The nanobody covered a face of the ribonuclease P protein component from a Marinimicrobia bacterium, formed mainly by β-strands and their adjoining loops. Hydrophobic side chains lay along the strands, among polar and charged neighbours that were mostly basic. All structures and shifts in binding described here came from computation, not experiment.

The target sequence, possibly a single domain of the protein, was: MKASKSLYFRDLSFKYSKSSRPEMGLIVSKKYGNAVQRNLFKRRCRSIFKSIIVDRAIGCALVVRPKKRGVTYISIKESFNSIYDKLSN

The starting nanobody, numbered sequentially rather than by an antibody scheme, was: QVQLVETGGGLVQAGGSLRLSCATSGFPLRLFNMGWYRQAPGKERELVASISSDGSTNYADSVKGRFTISRDNAKNTISLEMNSLKPDDTAVYYCNIGDDDYDNVFNWGQGTQVTVSS

Backbone model:
Amino acid sequence: MKASKSLYFRDLSFKYSKSSRPEMGLIVSKKYGNAVQRNLFKRRCRSIFKSIIVDRAIGCALVVRPKKRGVTYISIKESFNSIYDKLSN
Amino acid sequence: QVQLVETGGGLVQAGGSLRLSCATSGFPLRLFNMGWYRQAPGKERELVASISSDGSTNYADSVKGRFTISRDNAKNTISLEMNSLKPDDTAVYYCNIGDDDYDNVFNWGQGTQVTVSS
Repeated sequence: MKASKSLYFRDLSFKYSKSSRPEMGLIVSKKYGNAVQRNLFKRRCRSIFKSIIVDRAIGCALVVRPKKRGVTYISIKESFNSIYDKLSN
Repeated sequence: QVQLVETGGGLVQAGGSLRLSCATSGFPLRLFNMGWYRQAPGKERELVASISSDGSTNYADSVKGRFTISRDNAKNTISLEMNSLKPDDTAVYYCNIGDDDYDNVFNWGQGTQVTVSS
């Protein structure tokens, strides 16, 4: 087990369960940033969720929270890839 | 496209009962902590009851023993059973996420008016 895989989860927190269809909820409080910053994070999460989870028909429900300000697109994508790998194995 | 729709309010005499319902959609309710809030005229909105995703409940001191929060994840609903109502319970009641740090996580619904006459 490598400590480097856990770094992708330092930027995002996931809660998940089995589901008949893919679902996602986003918890992005005012602590993350202003409305523009929060909406950008949400849009990126929805786009990435569609491409990595929905389009691959993974039956899960997720709740996603940013764990720090300024989470990048790449960090979101890598975190969802890690969740996908966990759910696929 | 989160939606929160509160129903079940009305006019009731002191000592009476009401059951509020919150219909939810657009998020996986079973994974969320949820709460009921109320706002009386000229006052700040306050949390009156919360229920975690695992079913654990908490209540404001002013409603303990009189109000019961429950969830039905299969029907995507959160309920508040209100007994022994007092005029001080008069407010608009809202459901929303029940976590402590979460201003503006979901947009508020229209709420449901509860009016308790003496």

In the starting model, the binder's CDR1 laid Pro28, Leu31 and Phe32 on the strands, while CDR3 reached the target's Ile27, Arg65 and the loop from Ser29 to Lys31. Each mutant was made from, and compared with, the best design so far.

The first mutant combined R30A in CDR1 with S53I in CDR2, and computed binding fell steeply. The binder's Arg30 had formed a salt bridge with the target's Glu23 and hydrogen bonds to Ser17 and the Lys18 backbone, while the binder's Ser53 had hydrogen-bonded to the target's Lys15. Neither new side chain could supply such bonds, and the mutant could not be placed reliably.

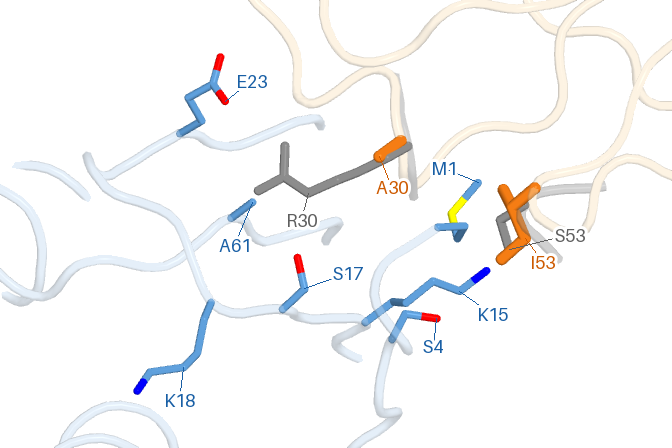
R30A and S53I near the target's Lys15, Ser17 and Glu23, with old side chains in gray, new ones in orange and target residues in blue. Dashes in these pictures mark polar contacts in a single prediction; the description keeps to bonds found in a majority of the models.

With N104D in CDR3, computed binding went down. The asparagine had rested against the target's Lys30, whereas the aspartate paired with Arg65 and the binder shifted. Despite new contacts elsewhere, its Pro28 left the target's Glu23 and Met24, and its Leu31 lost a backbone hydrogen bond to the target's Lys15. The displacement may have cost more than the salt bridge returned.

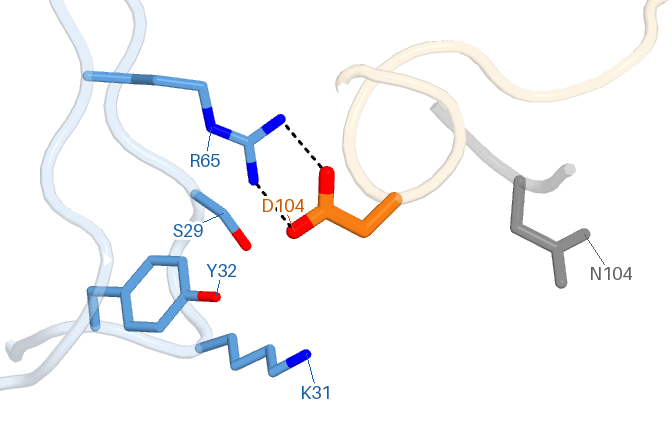
N104D near the target's Lys31 and Arg65, with the old binder overlaid on the new position.

P28Q together with Y102Q lowered computed binding sharply. The binder's Pro28 had sat against the target's Glu23, Met24 and Ala61, whereas Tyr102 in CDR3 had no lasting contact. That made the proline the likelier loss, although no dependable model of the complex emerged.

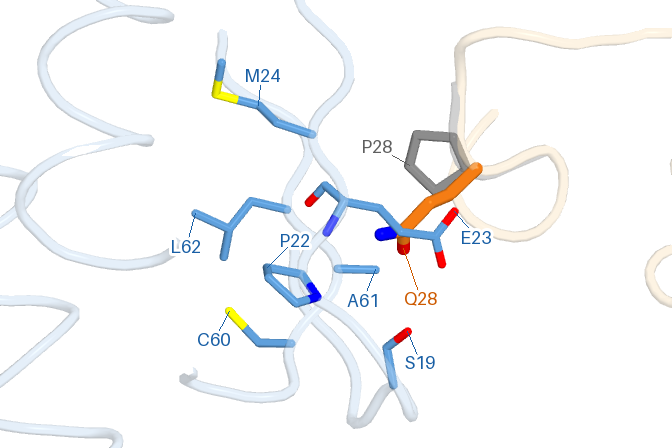
P28Q near the target's Glu23, Met24 and Ala61, with the mutant overlaid on the earlier design's position.

Computed binding rose with F32V, S53T and G98D, and all three were carried forward. The binder's Phe32 had spanned the target's Gly25, Ile27 and Val63, but the valine touched only Val63. The new threonine merely grazed the target's Ser4 and Lys15, and position 98 stayed out of contact. Although some contacts were lost, the binder's Pro28 reached the target's Val63, and its Asn104 and Phe106 reached the target's Ile27. A smaller residue at 32 may have let these neighbours settle, but no change was tested alone.

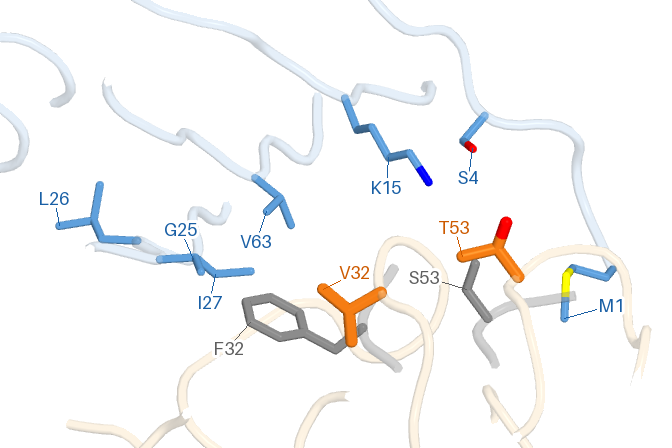
F32V and S53T with the target's Lys15, Gly25, Ile27 and Val63.

A large drop in computed binding followed L31F, I97V and D101N, and the binder's placement became uncertain. Its Leu31 had nestled among the target's Ser4, Tyr16, Ala61, Leu62 and Val63, where an aromatic ring may have been too bulky. The other changes shortened a side chain touching the target's Ile27 and removed the charge that paired with its Lys31.

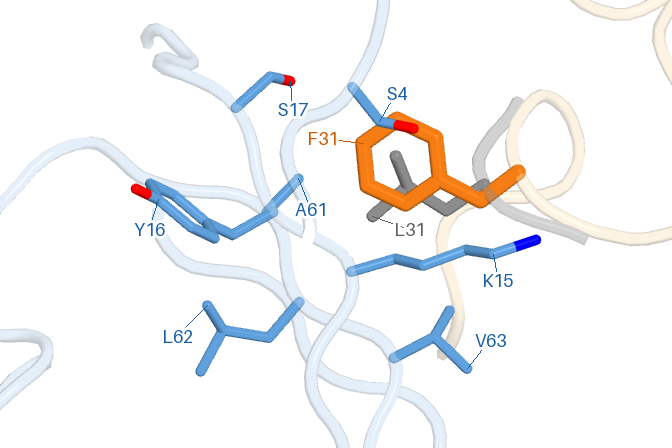
L31F among the target's Tyr16, Ala61, Leu62 and Val63.

D103S left computed binding essentially unchanged and was not kept. The CDR3 aspartate had only brushed the target's Ser29, Lys30 and Lys31, and the serine lay against Lys31. In this arrangement the charge apparently contributed little.

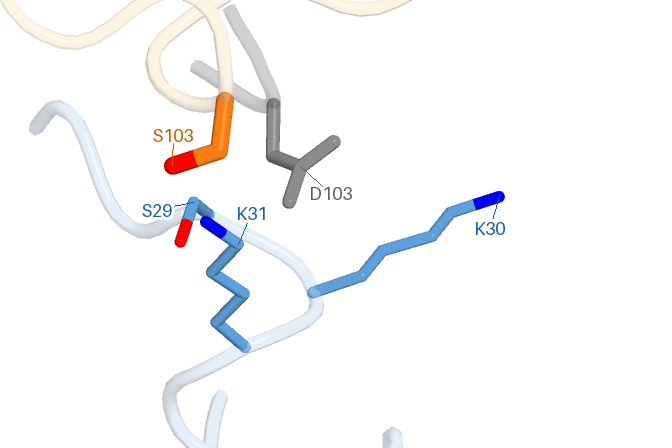
D103S beside the target's Ser29, Lys30 and Lys31.

When R30H was paired with L31F, computed binding went far down. No trustworthy complex was obtained. Histidine, shorter than arginine and mostly neutral, was a poor candidate to maintain the bonds to the target's Ser17 and Glu23, and phenylalanine again replaced the well-enclosed leucine.

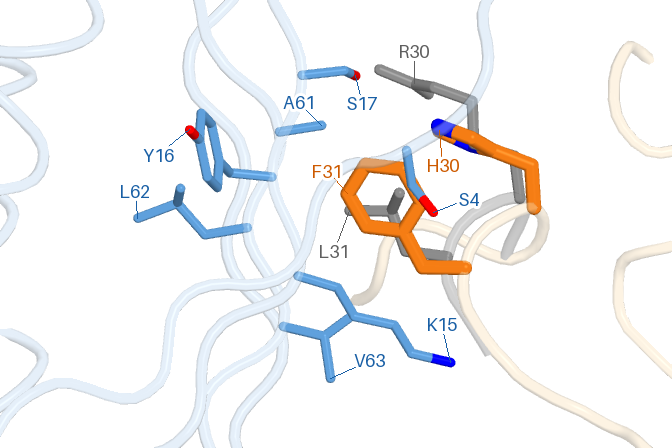
L31F and R30H near the target's Tyr16, Ser17 and Val63.

N33F, D99E and D103E together reduced computed binding. The binder's Glu99 kept the salt bridge with the target's Arg65, and its Glu103 gained one with the target's Lys31. Position 33 had no stable contact before or after, and the binder's Asn104 slipped off the target's Ile27. These contacts did not clearly explain the decline.

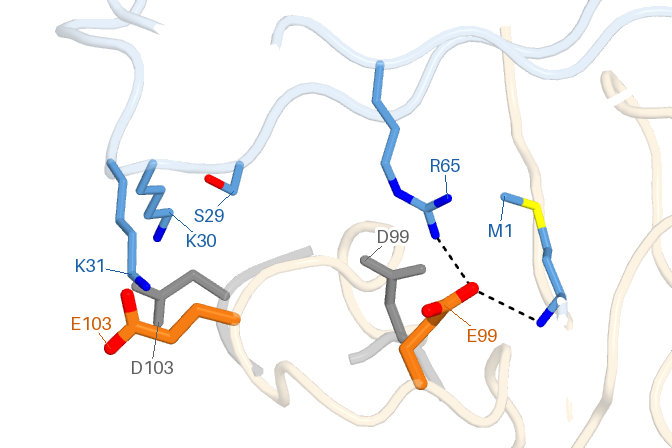
D99E and D103E near the target's Lys31 and Arg65.

Y102G raised computed binding and joined the best design so far. Neither tyrosine nor glycine held a contact with the target, so the effect was probably indirect. The binder's Asp103 gained a hydrogen bond to the target's Ser29, and its Val105 took over from Asn104 against the target's Ile27. Glycine tolerates backbone angles that other residues resist and may have eased CDR3 into place.

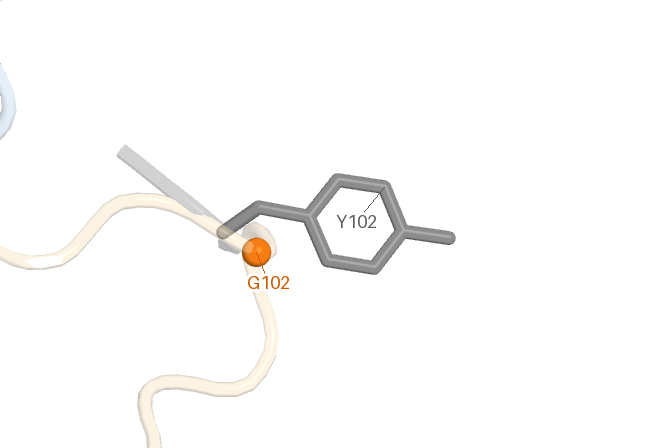
Y102G, with no target residue close enough to be drawn.

Computed binding dropped markedly with L31I and D101N. The isoleucine retained much of the leucine's surroundings, but exchanged the target's Tyr16 for Ser4, and the asparagine lost touch with the target's Lys31. The binder's Arg30 switched its hydrogen bond from the target's Ser17 to Ser19, and its Val105 left the target's Ile27 and Val28. Branching nearer the backbone may have unsettled CDR1, though the lost charge could also have mattered.

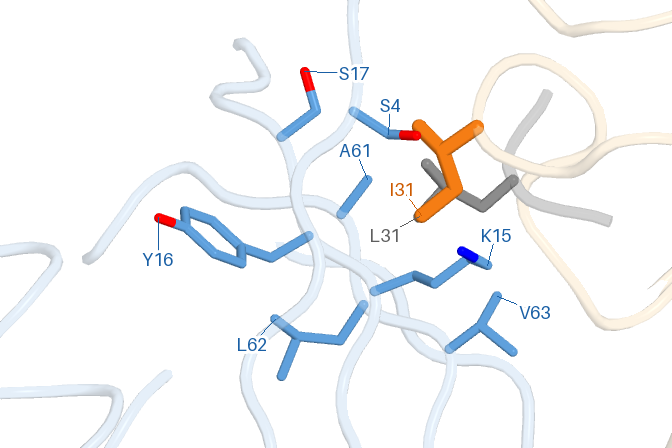
L31I among the target's Ser4, Lys15, Tyr16 and Val63.

The combination of D99A and N104D sent computed binding up, and both changes were retained. Alanine gave up the salt bridge with the target's Arg65, while the new aspartate, at a previously unengaged position, formed a salt bridge with the target's Lys31 and a backbone hydrogen bond to Arg65. The binder shifted, bringing its Val2 and Phe27 onto the target's Ile27 and its Asp103 into a hydrogen bond with the target's Ser13, at the expense of some Pro28 and Arg30 contacts. N104D alone had lowered computed binding in the starting design, so its value seemingly depended on the removal of Asp99, the intervening changes, or both.

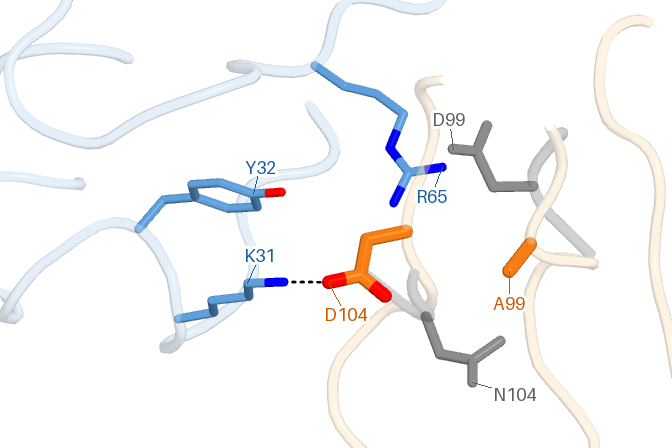
N104D and D99A near the target's Lys31 and Arg65, with the old binder overlaid on the new position.

P28H, L31M and N107T brought computed binding down steeply and left no reliable model. Two of the changes altered CDR1 residues seated around the target's Val63. The third replaced an asparagine that lay along the target's Ser29 and Lys30 and hydrogen-bonded to the Lys30 backbone. Their effects could not be separated.

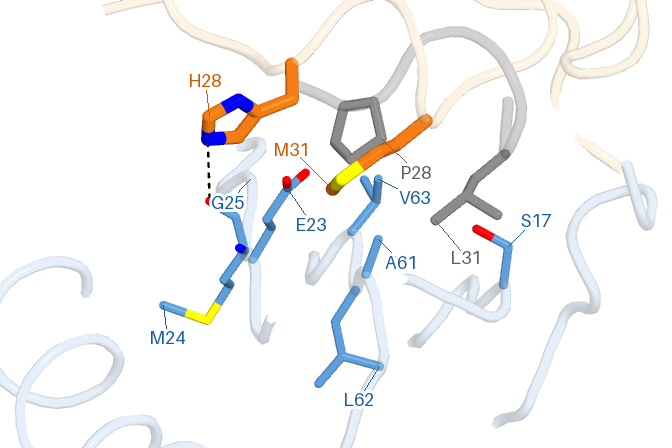
L31M and P28H near the target's Glu23, Ala61 and Val63.

For R30N, L31Y and D100E, the fall in computed binding was again large. The binder adopted a different orientation, with its Asn30 making no replacement for the salt bridge to the target's Glu23. The tyrosine touched the target's Lys15 and Tyr16 but not Ala61, Leu62 or Val63, suggesting that it did not fit the leucine's niche. The binder's position 100 remained unengaged.

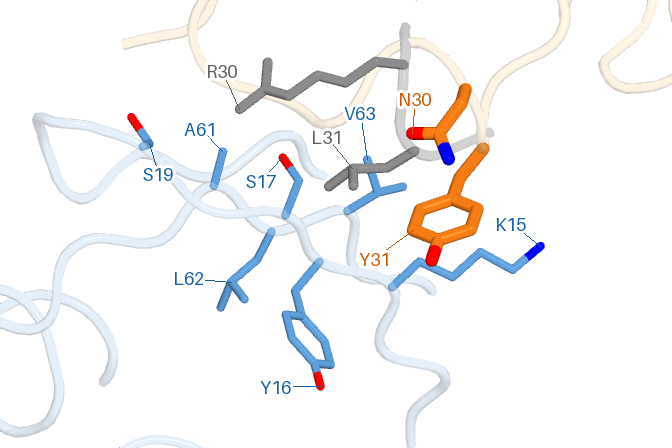
L31Y and R30N near the target's Lys15, Tyr16 and Val63.

P28I, V32I and V105D cut computed binding heavily. Each new residue nevertheless added a contact with the target: Ile28 with Met24, Ile32 with Ile27, and Asp105 a backbone hydrogen bond with Ser29. However, the binder's Asp103 abandoned the target's Ser13, Lys15 and Arg65 for Lys31 and Tyr32. That rearrangement, or the loss of proline's rigidity, may have outweighed the additions.

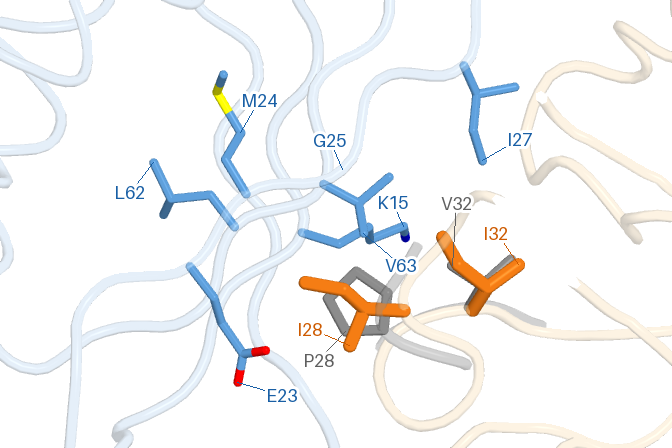
P28I and V32I near the target's Met24, Ile27 and Val63.

Computed binding declined sharply with F27P, R30S and D103T. The changes removed the aromatic ring lying on the target's Ile27 and the charges paired with its Glu23 and Lys15. Any of these losses might explain why the binder could no longer be positioned with confidence.

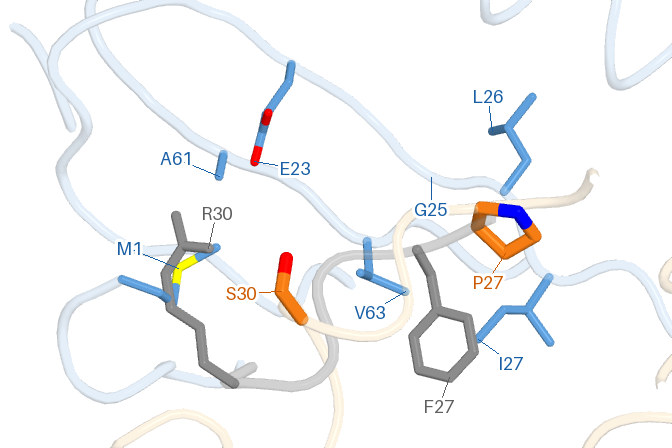
F27P and R30S near the target's Glu23 and Ile27.

P28M by itself produced a large decrease in computed binding, with no dependable placement. The proline had touched the target's Glu23 and Val63. Since a flexible hydrophobic side chain could not stand in for it, the compact ring probably mattered for its shape or its restraint of CDR1.

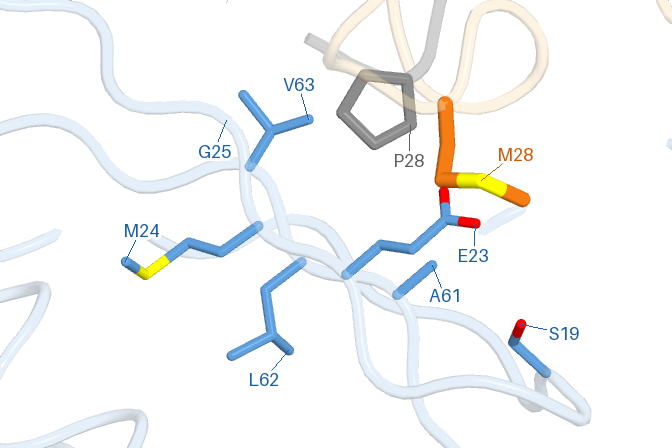
P28M near the target's Glu23, Met24 and Val63.

With F106L alone, computed binding went down substantially. The CDR3 phenylalanine had covered the target's Ile27, Val28 and Ser29, but leucine held no lasting contact. The binder shifted, its Val2 and Phe27 leaving the target's Ile27 and its Asp103 losing the bond to the target's Ser13. The broad ring appeared to support a whole cluster of contacts.

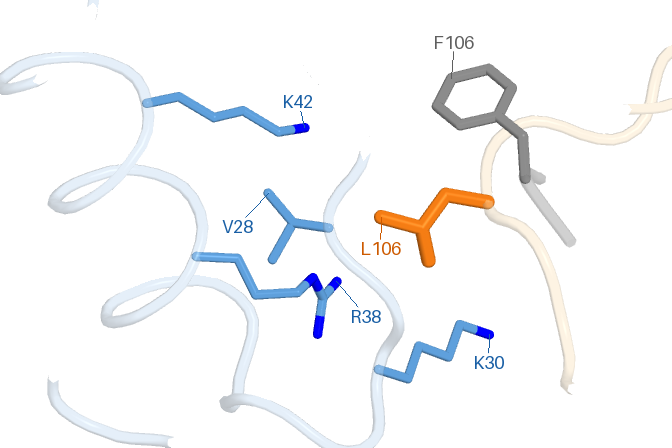
F106L near the target's Val28 and Lys30, with the old binder overlaid on the new position.

P28Q, R30N and V105L also lowered computed binding greatly, and the modelled complex was unreliable. The binder's Val105 had only skimmed the target's Ser29 and Arg65. The likelier cause was the loss of the proline and arginine that both met the target's Glu23.

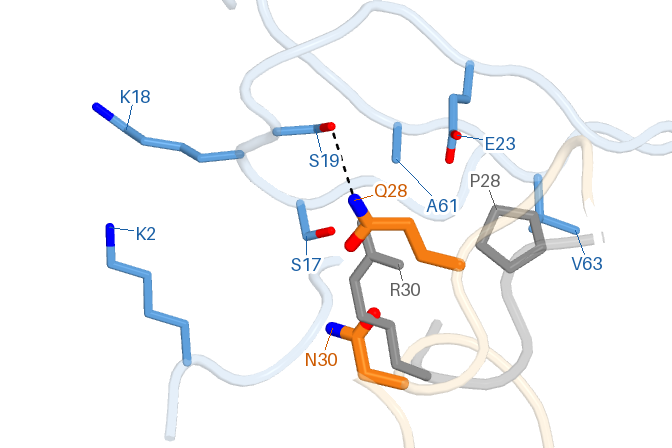
P28Q and R30N near the target's Glu23, Ala61 and Val63.

I97P caused a steep fall in computed binding. Isoleucine at the base of CDR3 had touched the target's Ile27 and Arg65, and proline kept neither contact. As the binder shifted, its Arg30 regained the bond to the target's Ser17, but its Val2 and Phe27 came away from the target's Ile27. Proline probably both removed hydrophobic support and distorted the backbone.

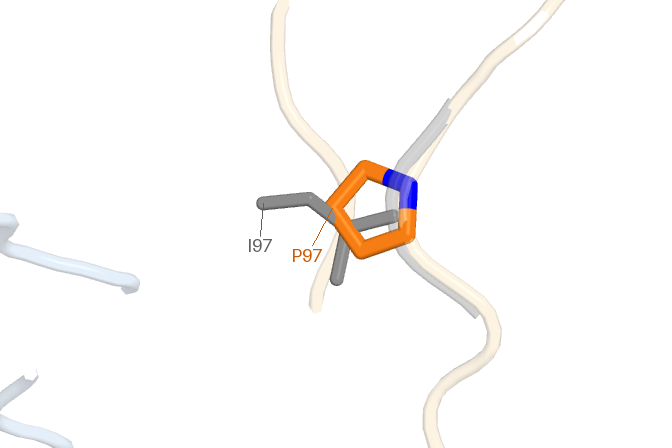
I97P, with the old binder overlaid on the new position and no target residue close enough to be drawn.

The best design overall carried F32V, S53T, G98D, D99A, Y102G and N104D. Its computed binding stood far above that of the starting design, and its interface was predicted with confidence.

Its sequence was: QVQLVETGGGLVQAGGSLRLSCATSGFPLRLVNMGWYRQAPGKERELVASISTDGSTNYADSVKGRFTISRDNAKNTISLEMNSLKPDDTAVYYCNIDADDGDDVFNWGQGTQVTVSS

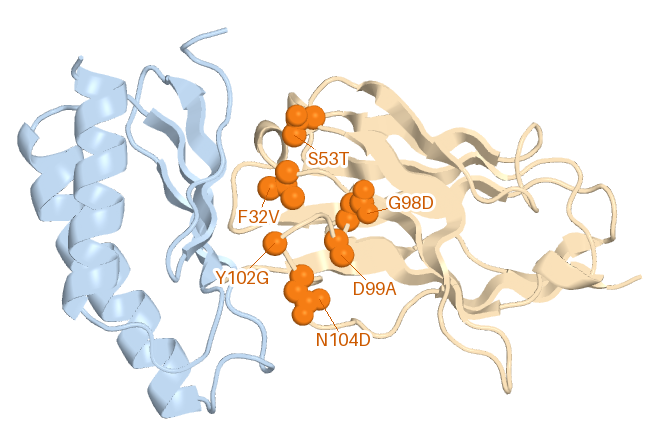
The final complex, with the target in pale blue, the binder in pale orange and side chains differing from the start as orange spheres.

Overall, the predictions favored a hydrophobic centre with well-placed charges at its edge. Around the target's Ile27, they favored the binder's aromatic Phe106 and branched Ile97, each supported by a single change, with Val2 and Phe27 alongside. Near the target's Val63, they favored a rigid Pro28, a leucine at 31 and a small valine at 32, with Arg30 pairing with the target's Glu23. The evidence for positions 30 to 32 came only from combined changes. In CDR3, the favored arrangement had a flexible Gly102 whose backbone bonded to the target's Lys67, aspartates at 103 and 104 facing the target's Lys15 and Lys31, and Asn107 bonded to the target's Lys30 backbone. The predictions argued against replacing Pro28, Arg30 or Leu31, trading the Phe106 ring for leucine, or putting proline at 97. They also argued against pursuing salt bridges for their own sake, since an added bridge accompanied a gain only in some settings.